Reading an antibody interface on an acyl carrier protein

An aspartate in a target loop sits ringed by antibody side chains, with two glutamates nearby and helices alongside. The target is an acyl carrier protein from Nonomuraea, possibly just one domain of it, and the binder is an antibody Fv. Every structure and binding outcome here is computed rather than measured.

Target: MRDADPADVDRHVTDIWNTVLAVGPGEADATFGELGGTALAALRMAAQIEDRLGVAIAPVTLLHDGTLGALLGRVRAEHAGRCGP

Starting design: VH: EVQLQQSGAELVRAGSSVKMSCKASGYTFTDYNINWVKQRPGQGLEWIGYINPGKGRIKYNEKFKGKTTLTVDKSSSTAYMQLRSLTSEDSAVYFCARDGYVGTLAYIAYWGQGTTLTVSS VL: DIQMTQTTSSLSASLGDRVTISCRASQDVSFFLNWYQQKPDGTVKLLIYYADKLYSGVPSRFSGSGSGTDYSLTISNLEQEDIATYFCQQRYEPPITFGGGTKLEIK

The predicted pose of the binder on its target:
Amino acid sequence: MRDADPADVDRHVTDIWNTVLAVGPGEADATFGELGGTALAALRMAAQIEDRLGVAIAPVTLLHDGTLGALLGRVRAEHAGRCGP
Amino acid sequence: EVQLQQSGAELVRAGSSVKMSCKASGYTFTDYNINWVKQRPGQGLEWIGYINPGKGRIKYNEKFKGKTTLTVDKSSSTAYMQLRSLTSEDSAVYFCARDGYVGTLAYIAYWGQGTTLTVSS
Amino acid sequence: DIQMTQTTSSLSASLGDRVTISCRASQDVSFFLNWYQQKPDGTVKLLIYYADKLYSGVPSRFSGSGSGTDYSLTISNLEQEDIATYFCQQRYEPPITFGGGTKLEIK
């Protein structure tokens, strides 16, 4: 049984992104800022990521107008580090 | 039934510009991104960018940003791509293609027939 | 940019065969991977989205699989109409990128 399956990390982060930012049709490639992301949205996303995955993401990093892909990469790196040496 | 009808083949001189069209029908034009994709003979597919006619959002592949301009005319449900400063490297077939979605998953669901551009010296 | 590699550029098979076409991404694309068919006349159609979801109207002999950086398209019970070039495409992050294509011929 894989406890740290990368696919599970991605599914949770993607669900959080889509839900918090209310991602709709035609917005699959939009950035946090293009989706109307606010400081409150960043706080909610960071809290949900920590709750589901045990990964701390500073909310200010989300405000730098990143994509879902950039967020996935950051969460994966932090999740792997949490299981580290 | 979703259809994307592209303008006819173009033969143009190097150094000039060309504007090709993609007329959409069978769906609400403002709800979906229109992609543009380049295919040189014997080569693969290169994504140029897309435009959302309703929200006005445009995303370009950085490789094409100085080469191309994407526009739409909502009243005629037509997307346009202009290529400038043409060279032989621009000779290709160009597709317009509409996104499709299932939830937040995106794919390029409907493809036009392609427009062949030949650039002569 | 994420590079998509299809190392097999052409492939020959017999009617009724099962063939598998491979696609490798330069980084993990997390199932945001689509497959397209381009017929010899140039027409392009979507086959598979999100790595393994069959698009509406596509015959069930097409299937997708894979994860991370490695993905595959499988065509079972090969038919004459399957003569085409097959492209993978990532939709994980812009720019949208395609594999170089695998041309399937029936022998």

That aspartate is Asp29. Binder residues carry a VH or VL label, unlabelled residues belong to the target, and numbering runs sequentially along each chain. Each variant is built on and compared with the incumbent, the best design so far.

1. Problem: VH Tyr50 hydrogen-bonds to Asp29, VL Pro94 rests against it, and VH Asn52 grazes Gly26. What happens to binding with VH p.Tyr50Trp, VH p.Asn52Arg and VL p.Pro94Ala? Solution: Predicted binding decreases, and no reliable pose emerges. Larger side chains may crowd the loop, but no single change can be blamed.

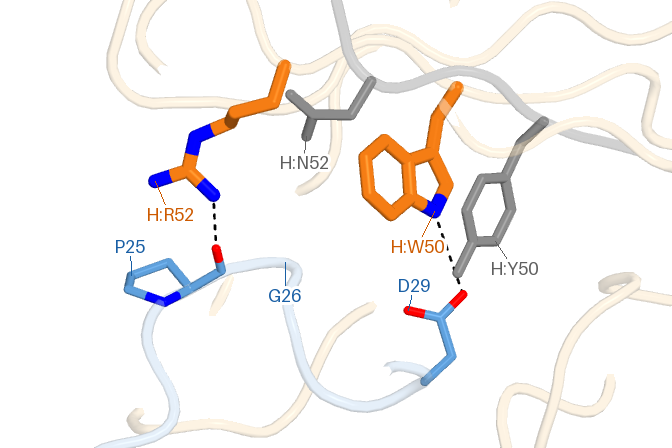
VH p.Tyr50Trp and p.Asn52Arg near Pro25, Gly26 and Asp29, with old side chains gray, new ones orange and target residues blue. Here and below, any dashes link polar atoms that lie close in one sampled model; some don't hold up in repeat predictions, and the text doesn't count them.

2. Problem: VH Arg57 forms salt bridges with Glu27 and Glu34. Does VH p.Arg57Tyr make a weaker binder? Solution: Yes, weaker in the prediction, with the docking uncertain. Neutral tyrosine probably cannot replace a positive charge beside two carboxylates.

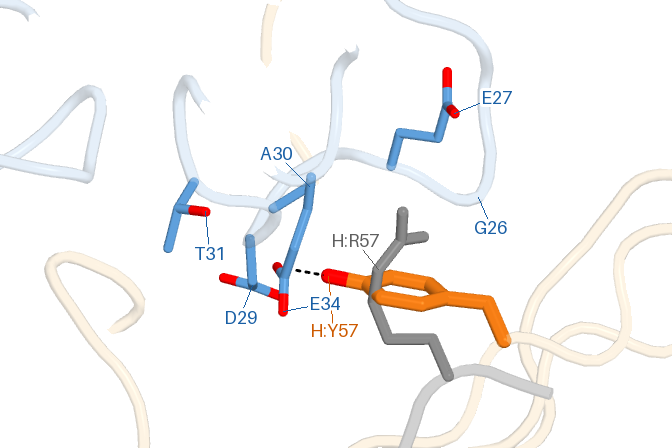
VH p.Arg57Tyr near Glu27 and Glu34.

3. Problem: VL Phe31 brushes Ala7, VL Tyr92 hydrogen-bonds to the Gly69 backbone, and VL Pro94 touches Asp29. Are VL p.Phe31Tyr, p.Tyr92Phe and p.Pro94Ser worth keeping together? Solution: No, predicted binding declines. Without a trustworthy pose, contacts cannot explain why.

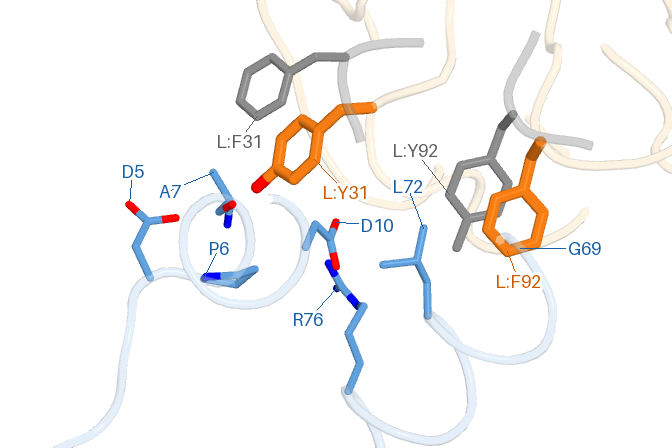
VL p.Tyr92Phe and p.Phe31Tyr near Ala7, Gly69 and Leu72.

4. Problem: VH Tyr101 lies against Pro25 and Gly26, hydrogen-bonding to the latter's backbone. What follows from VH p.Tyr101Phe? Solution: Predicted binding stays put, and so does the incumbent. The ring keeps both contacts without the hydrogen bond, suggesting the hydroxyl adds little.

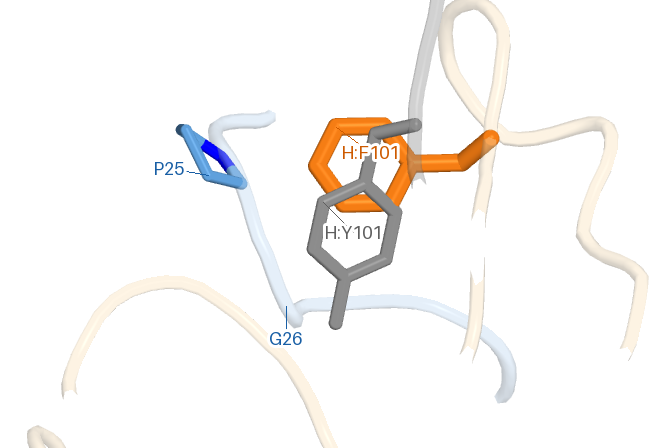
VH p.Tyr101Phe beside Pro25 and Gly26.

5. Problem: VL Asp28 skims Arg76, VL Phe31 skims Ala7, and VL Arg91 pairs with Asp29. Do VL p.Asp28Trp, p.Phe31Trp and p.Arg91Tyr weaken binding? Solution: Yes, as modelled, and the complex has no dependable arrangement. Losing the salt bridge is a plausible cause, though the added bulk could also matter.

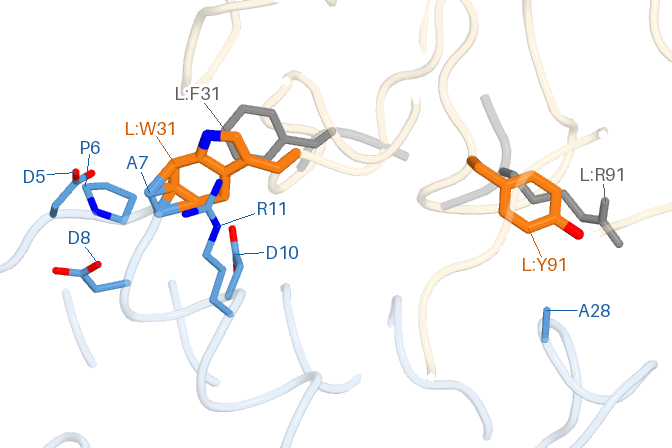
VL p.Phe31Trp and p.Arg91Tyr near Ala7, Asp10 and Ala28.

6. Problem: VH Tyr50 both presses against Asp29 and hydrogen-bonds to it. Is VH p.Tyr50Asn worth adopting? Solution: Yes, predicted binding improves, making this the incumbent. Asparagine keeps the hydrogen bond and sheds the packing. A compact amide may suit this crowded carboxylate better than a ring.

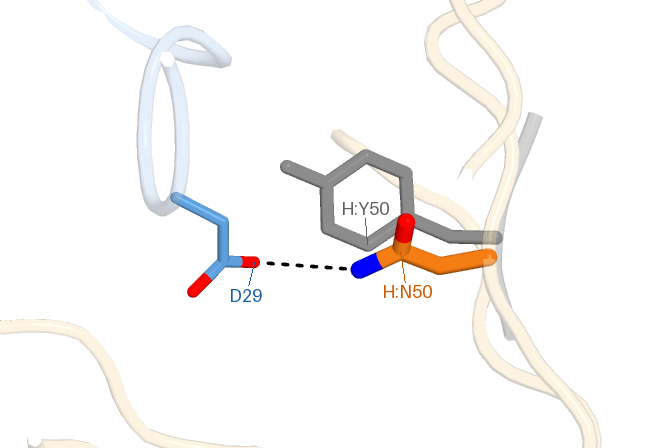
VH p.Tyr50Asn beside Asp29.

7. Problem: VL Tyr92 covers Gly69 and hydrogen-bonds to its backbone. What does VL p.Tyr92Leu do to binding? Solution: Predicted binding increases, and the change carries forward. Leucine still covers Gly69, without the bond. VL Asp28 and VL Ser30 gain contact with Arg76 and Asp10 respectively, while the VH Arg57 bridge to Glu27 and the VL Phe32 contact with Leu72 lapse. The smaller side chain may let VL settle differently against the helices.

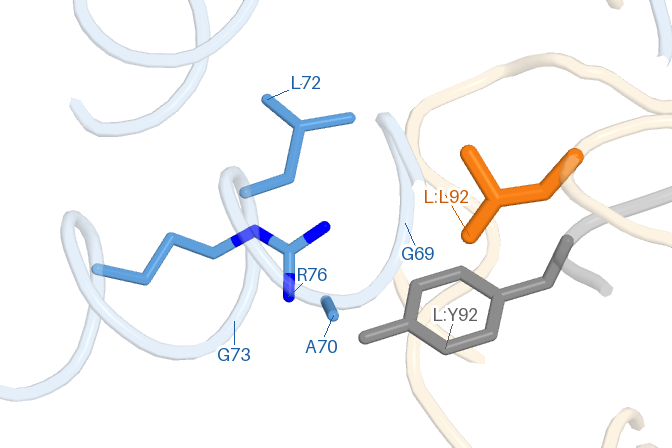
VL p.Tyr92Leu near Gly69, Leu72 and Arg76.

8. Problem: VH Tyr32 and VH Gly103 make no lasting target contact, while VL Ser30 hydrogen-bonds to Asp10 and Arg76. Do VH p.Tyr32Leu, VH p.Gly103Arg and VL p.Ser30Gly give a weaker binder? Solution: No, a stronger one by prediction, and all three enter the incumbent. VH Arg103 lies along Asn18, Val23 and Gly24, VH Leu32 grazes Pro25 and Gly26, and VL Gly30 gives up the hydrogen bonds. The Glu27 bridge and Leu72 contact return. Arginine's reach may help, but credit belongs to the set.

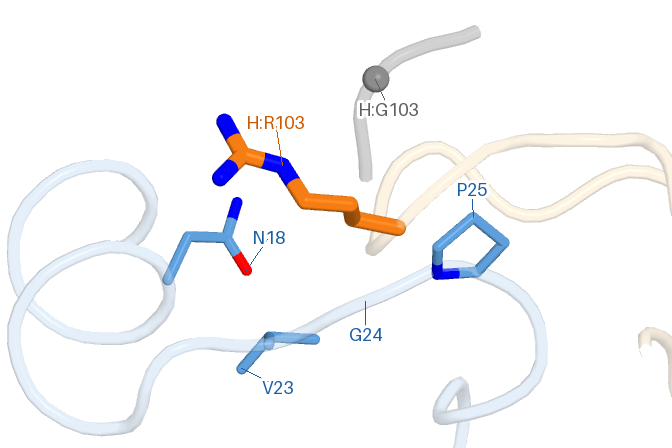
VH p.Gly103Arg near Asn18, Val23 and Gly24, with the old binder laid onto the new pose.

9. Problem: VL Phe31 now rests on Asp10 and Arg11. Is VL p.Phe31Tyr worth keeping alone? Solution: Not especially; predicted binding barely changes, so the incumbent stands. Tyrosine only brushes those residues and Ala7, and its hydroxyl apparently finds no useful partner.

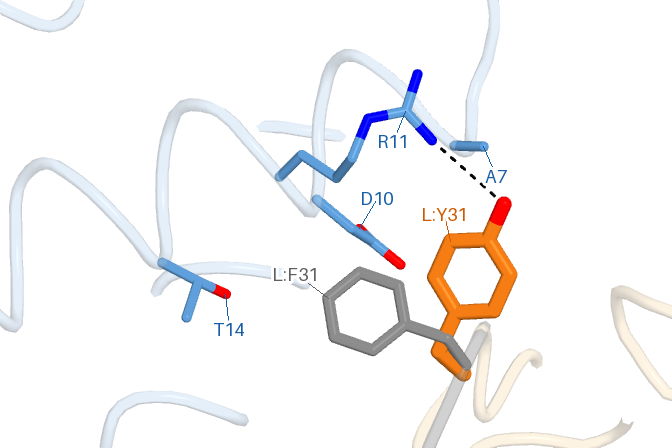
VL p.Phe31Tyr near Ala7, Asp10 and Arg11.

10. Problem: VL Asp28 meets Arg76 through a salt bridge, packing and a backbone hydrogen bond. What happens with VL p.Asp28Phe? Solution: Predicted binding holds level, and aspartate stays. Phenylalanine keeps the backbone bond and lies against Arg76 and Pro6, perhaps offsetting the lost charge pair.

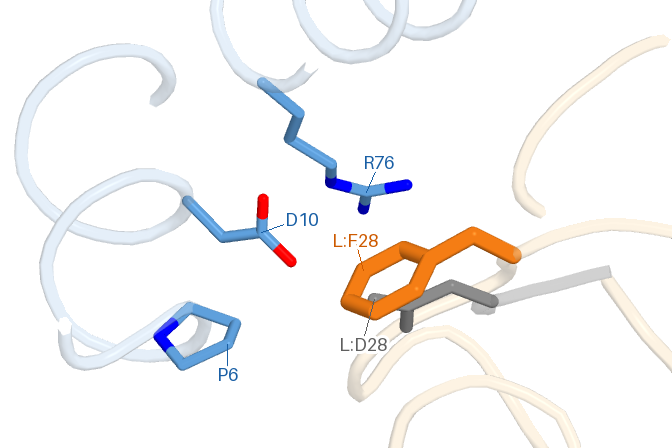
VL p.Asp28Phe near Pro6, Asp10 and Arg76.

11. Problem: VH Arg57 bridges to Glu27 and Glu34 and touches Ala30. Does VH p.Arg57Pro weaken binding? Solution: Yes, the predicted loss is large. Proline retains only packing against Glu34, and new bonds from VH Thr104 and VH Leu105 to the Ala28 backbone fail to compensate. As with tyrosine, the missing charge is the likely cause, though proline may also strain the loop.

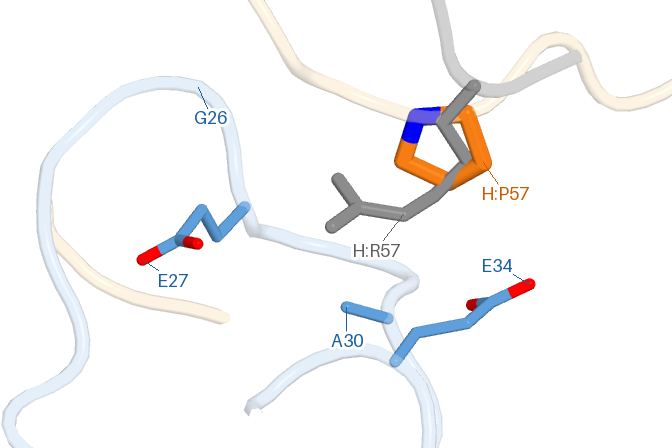
VH p.Arg57Pro near Glu27, Ala30 and Glu34.

12. Problem: VL Pro94 only grazes Asp29. Does VL p.Pro94Arg deserve a place? Solution: No, predicted binding declines. Arginine leans on Asp29 and hydrogen-bonds to its backbone, but forms no salt bridge. The added contacts don't explain the loss; crowding near VL Arg91 is one possibility.

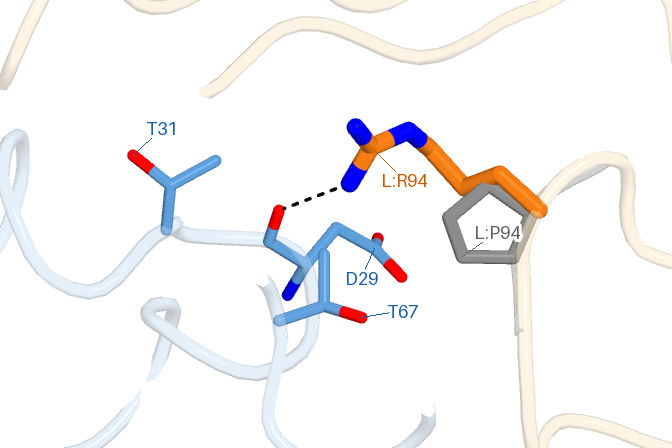
VL p.Pro94Arg near Asp29, Thr31 and Thr67.

13. Problem: VL Phe32 sits against Leu72. How does binding respond to VL p.Phe32Leu? Solution: It stays about the same in the model, and phenylalanine remains. Leucine scarcely reaches Leu72, while VH Thr104 trades Leu68 for Glu27. Close packing on Leu72 seems dispensable.

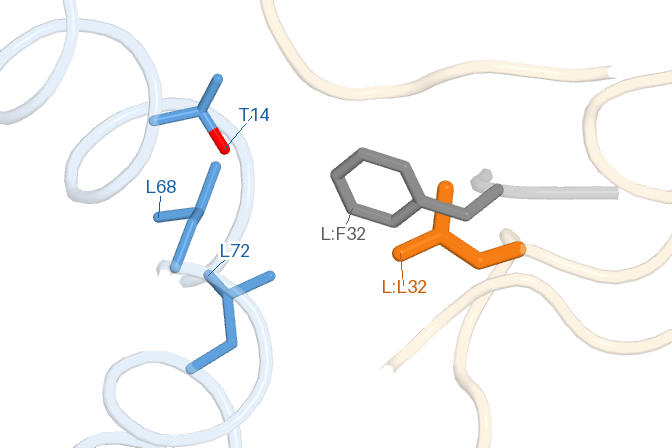
VL p.Phe32Leu near Thr14, Leu68 and Leu72.

14. Problem: VL Arg91 forms a salt bridge with Asp29. Does VL p.Arg91Asn make a weaker binder? Solution: Yes, far weaker by prediction. The short, neutral side chain loses steady contact with the target, and a new hydrogen bond from VH Asn33 to Asp29 is no substitute. The charge pair appears central, which also fits variant 5.

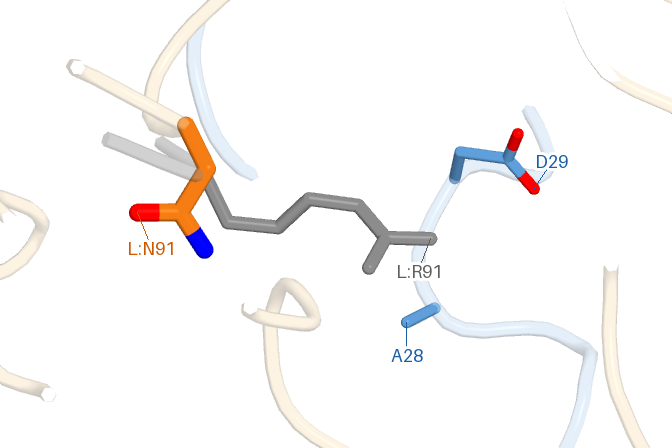
VL p.Arg91Asn near Ala28 and Asp29.

15. Problem: VL Pro94 lightly touches Asp29. Is VL p.Pro94Ala worthwhile by itself? Solution: Not especially; predicted binding hardly moves, and proline stays. Alanine makes no persistent contact, so this position seems to tolerate a small residue better than a long, charged one.

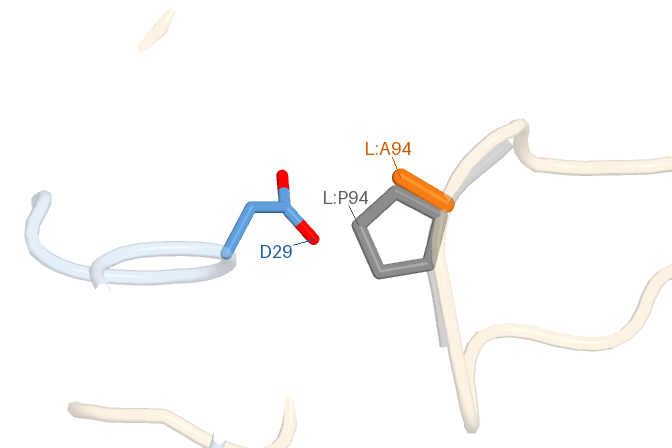
VL p.Pro94Ala beside Asp29.

16. Problem: VH Leu105, in CDR-H3, has no stable target contact. What happens with VH p.Leu105Pro? Solution: Predicted binding increases, and this becomes the incumbent. Proline merely brushes Thr14, but VH Arg103 gains a hydrogen bond to the Asn18 backbone while losing its packing on Val23 and Gly24. VH Arg57 drops Glu27 and bonds to the Glu34 backbone. Proline restricts backbone motion, so it may help by shaping the loop.

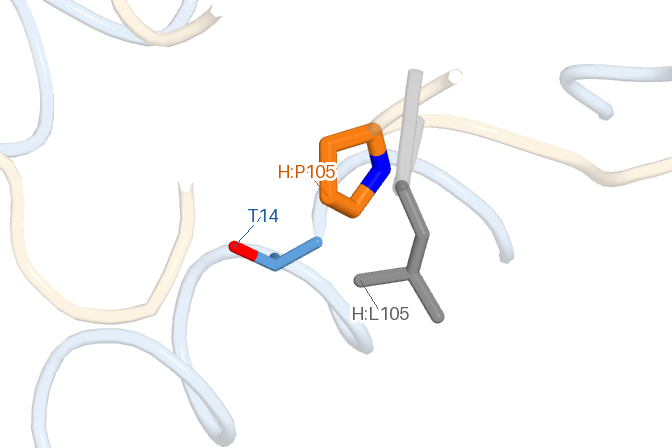
VH p.Leu105Pro beside Thr14.

The best design is that last incumbent, with a confidently modelled interface and far better predicted binding than the start. It carries VH p.Tyr32Leu, p.Tyr50Asn, p.Gly103Arg and p.Leu105Pro, plus VL p.Ser30Gly and p.Tyr92Leu.

Final design: VH: EVQLQQSGAELVRAGSSVKMSCKASGYTFTDLNINWVKQRPGQGLEWIGNINPGKGRIKYNEKFKGKTTLTVDKSSSTAYMQLRSLTSEDSAVYFCARDGYVRTPAYIAYWGQGTTLTVSS VL: DIQMTQTTSSLSASLGDRVTISCRASQDVGFFLNWYQQKPDGTVKLLIYYADKLYSGVPSRFSGSGSGTDYSLTISNLEQEDIATYFCQQRLEPPITFGGGTKLEIK

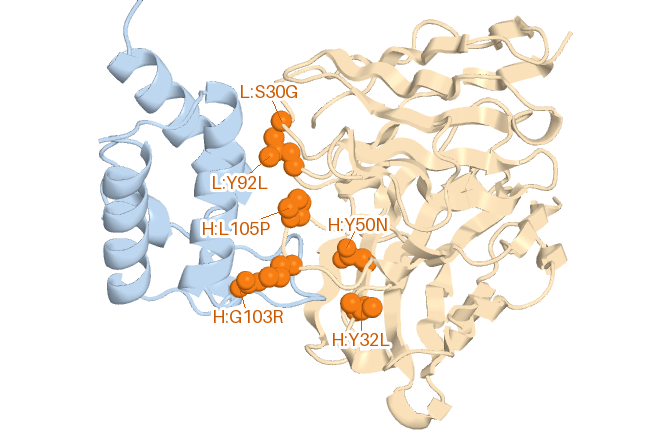
The final complex, with the target pale blue, the binder pale orange and side chains that differ from the start as orange spheres.

What does this target want? Above all, the predictions favor positive charges paired with its acidic residues: VL Arg91 at Asp29, and VH Arg57 at Glu34, supported by VH Lys59. The Glu27 bridge appears expendable. They also favor a small hydrogen-bonding amide at VH 50, leucine at VL 92 over Gly69, and proline at VH 105. VH Arg103 reaches the Asn18 and Val23 backbones, though its contribution is never isolated.

The ring at VH 101 can do without its hydroxyl, and the single changes at VL 28, 31 and 32 make little predicted difference. The predictions argue against removing the charge at VH 57 or VL 91, and against adding arginine at VL 94, where proline or alanine suffices.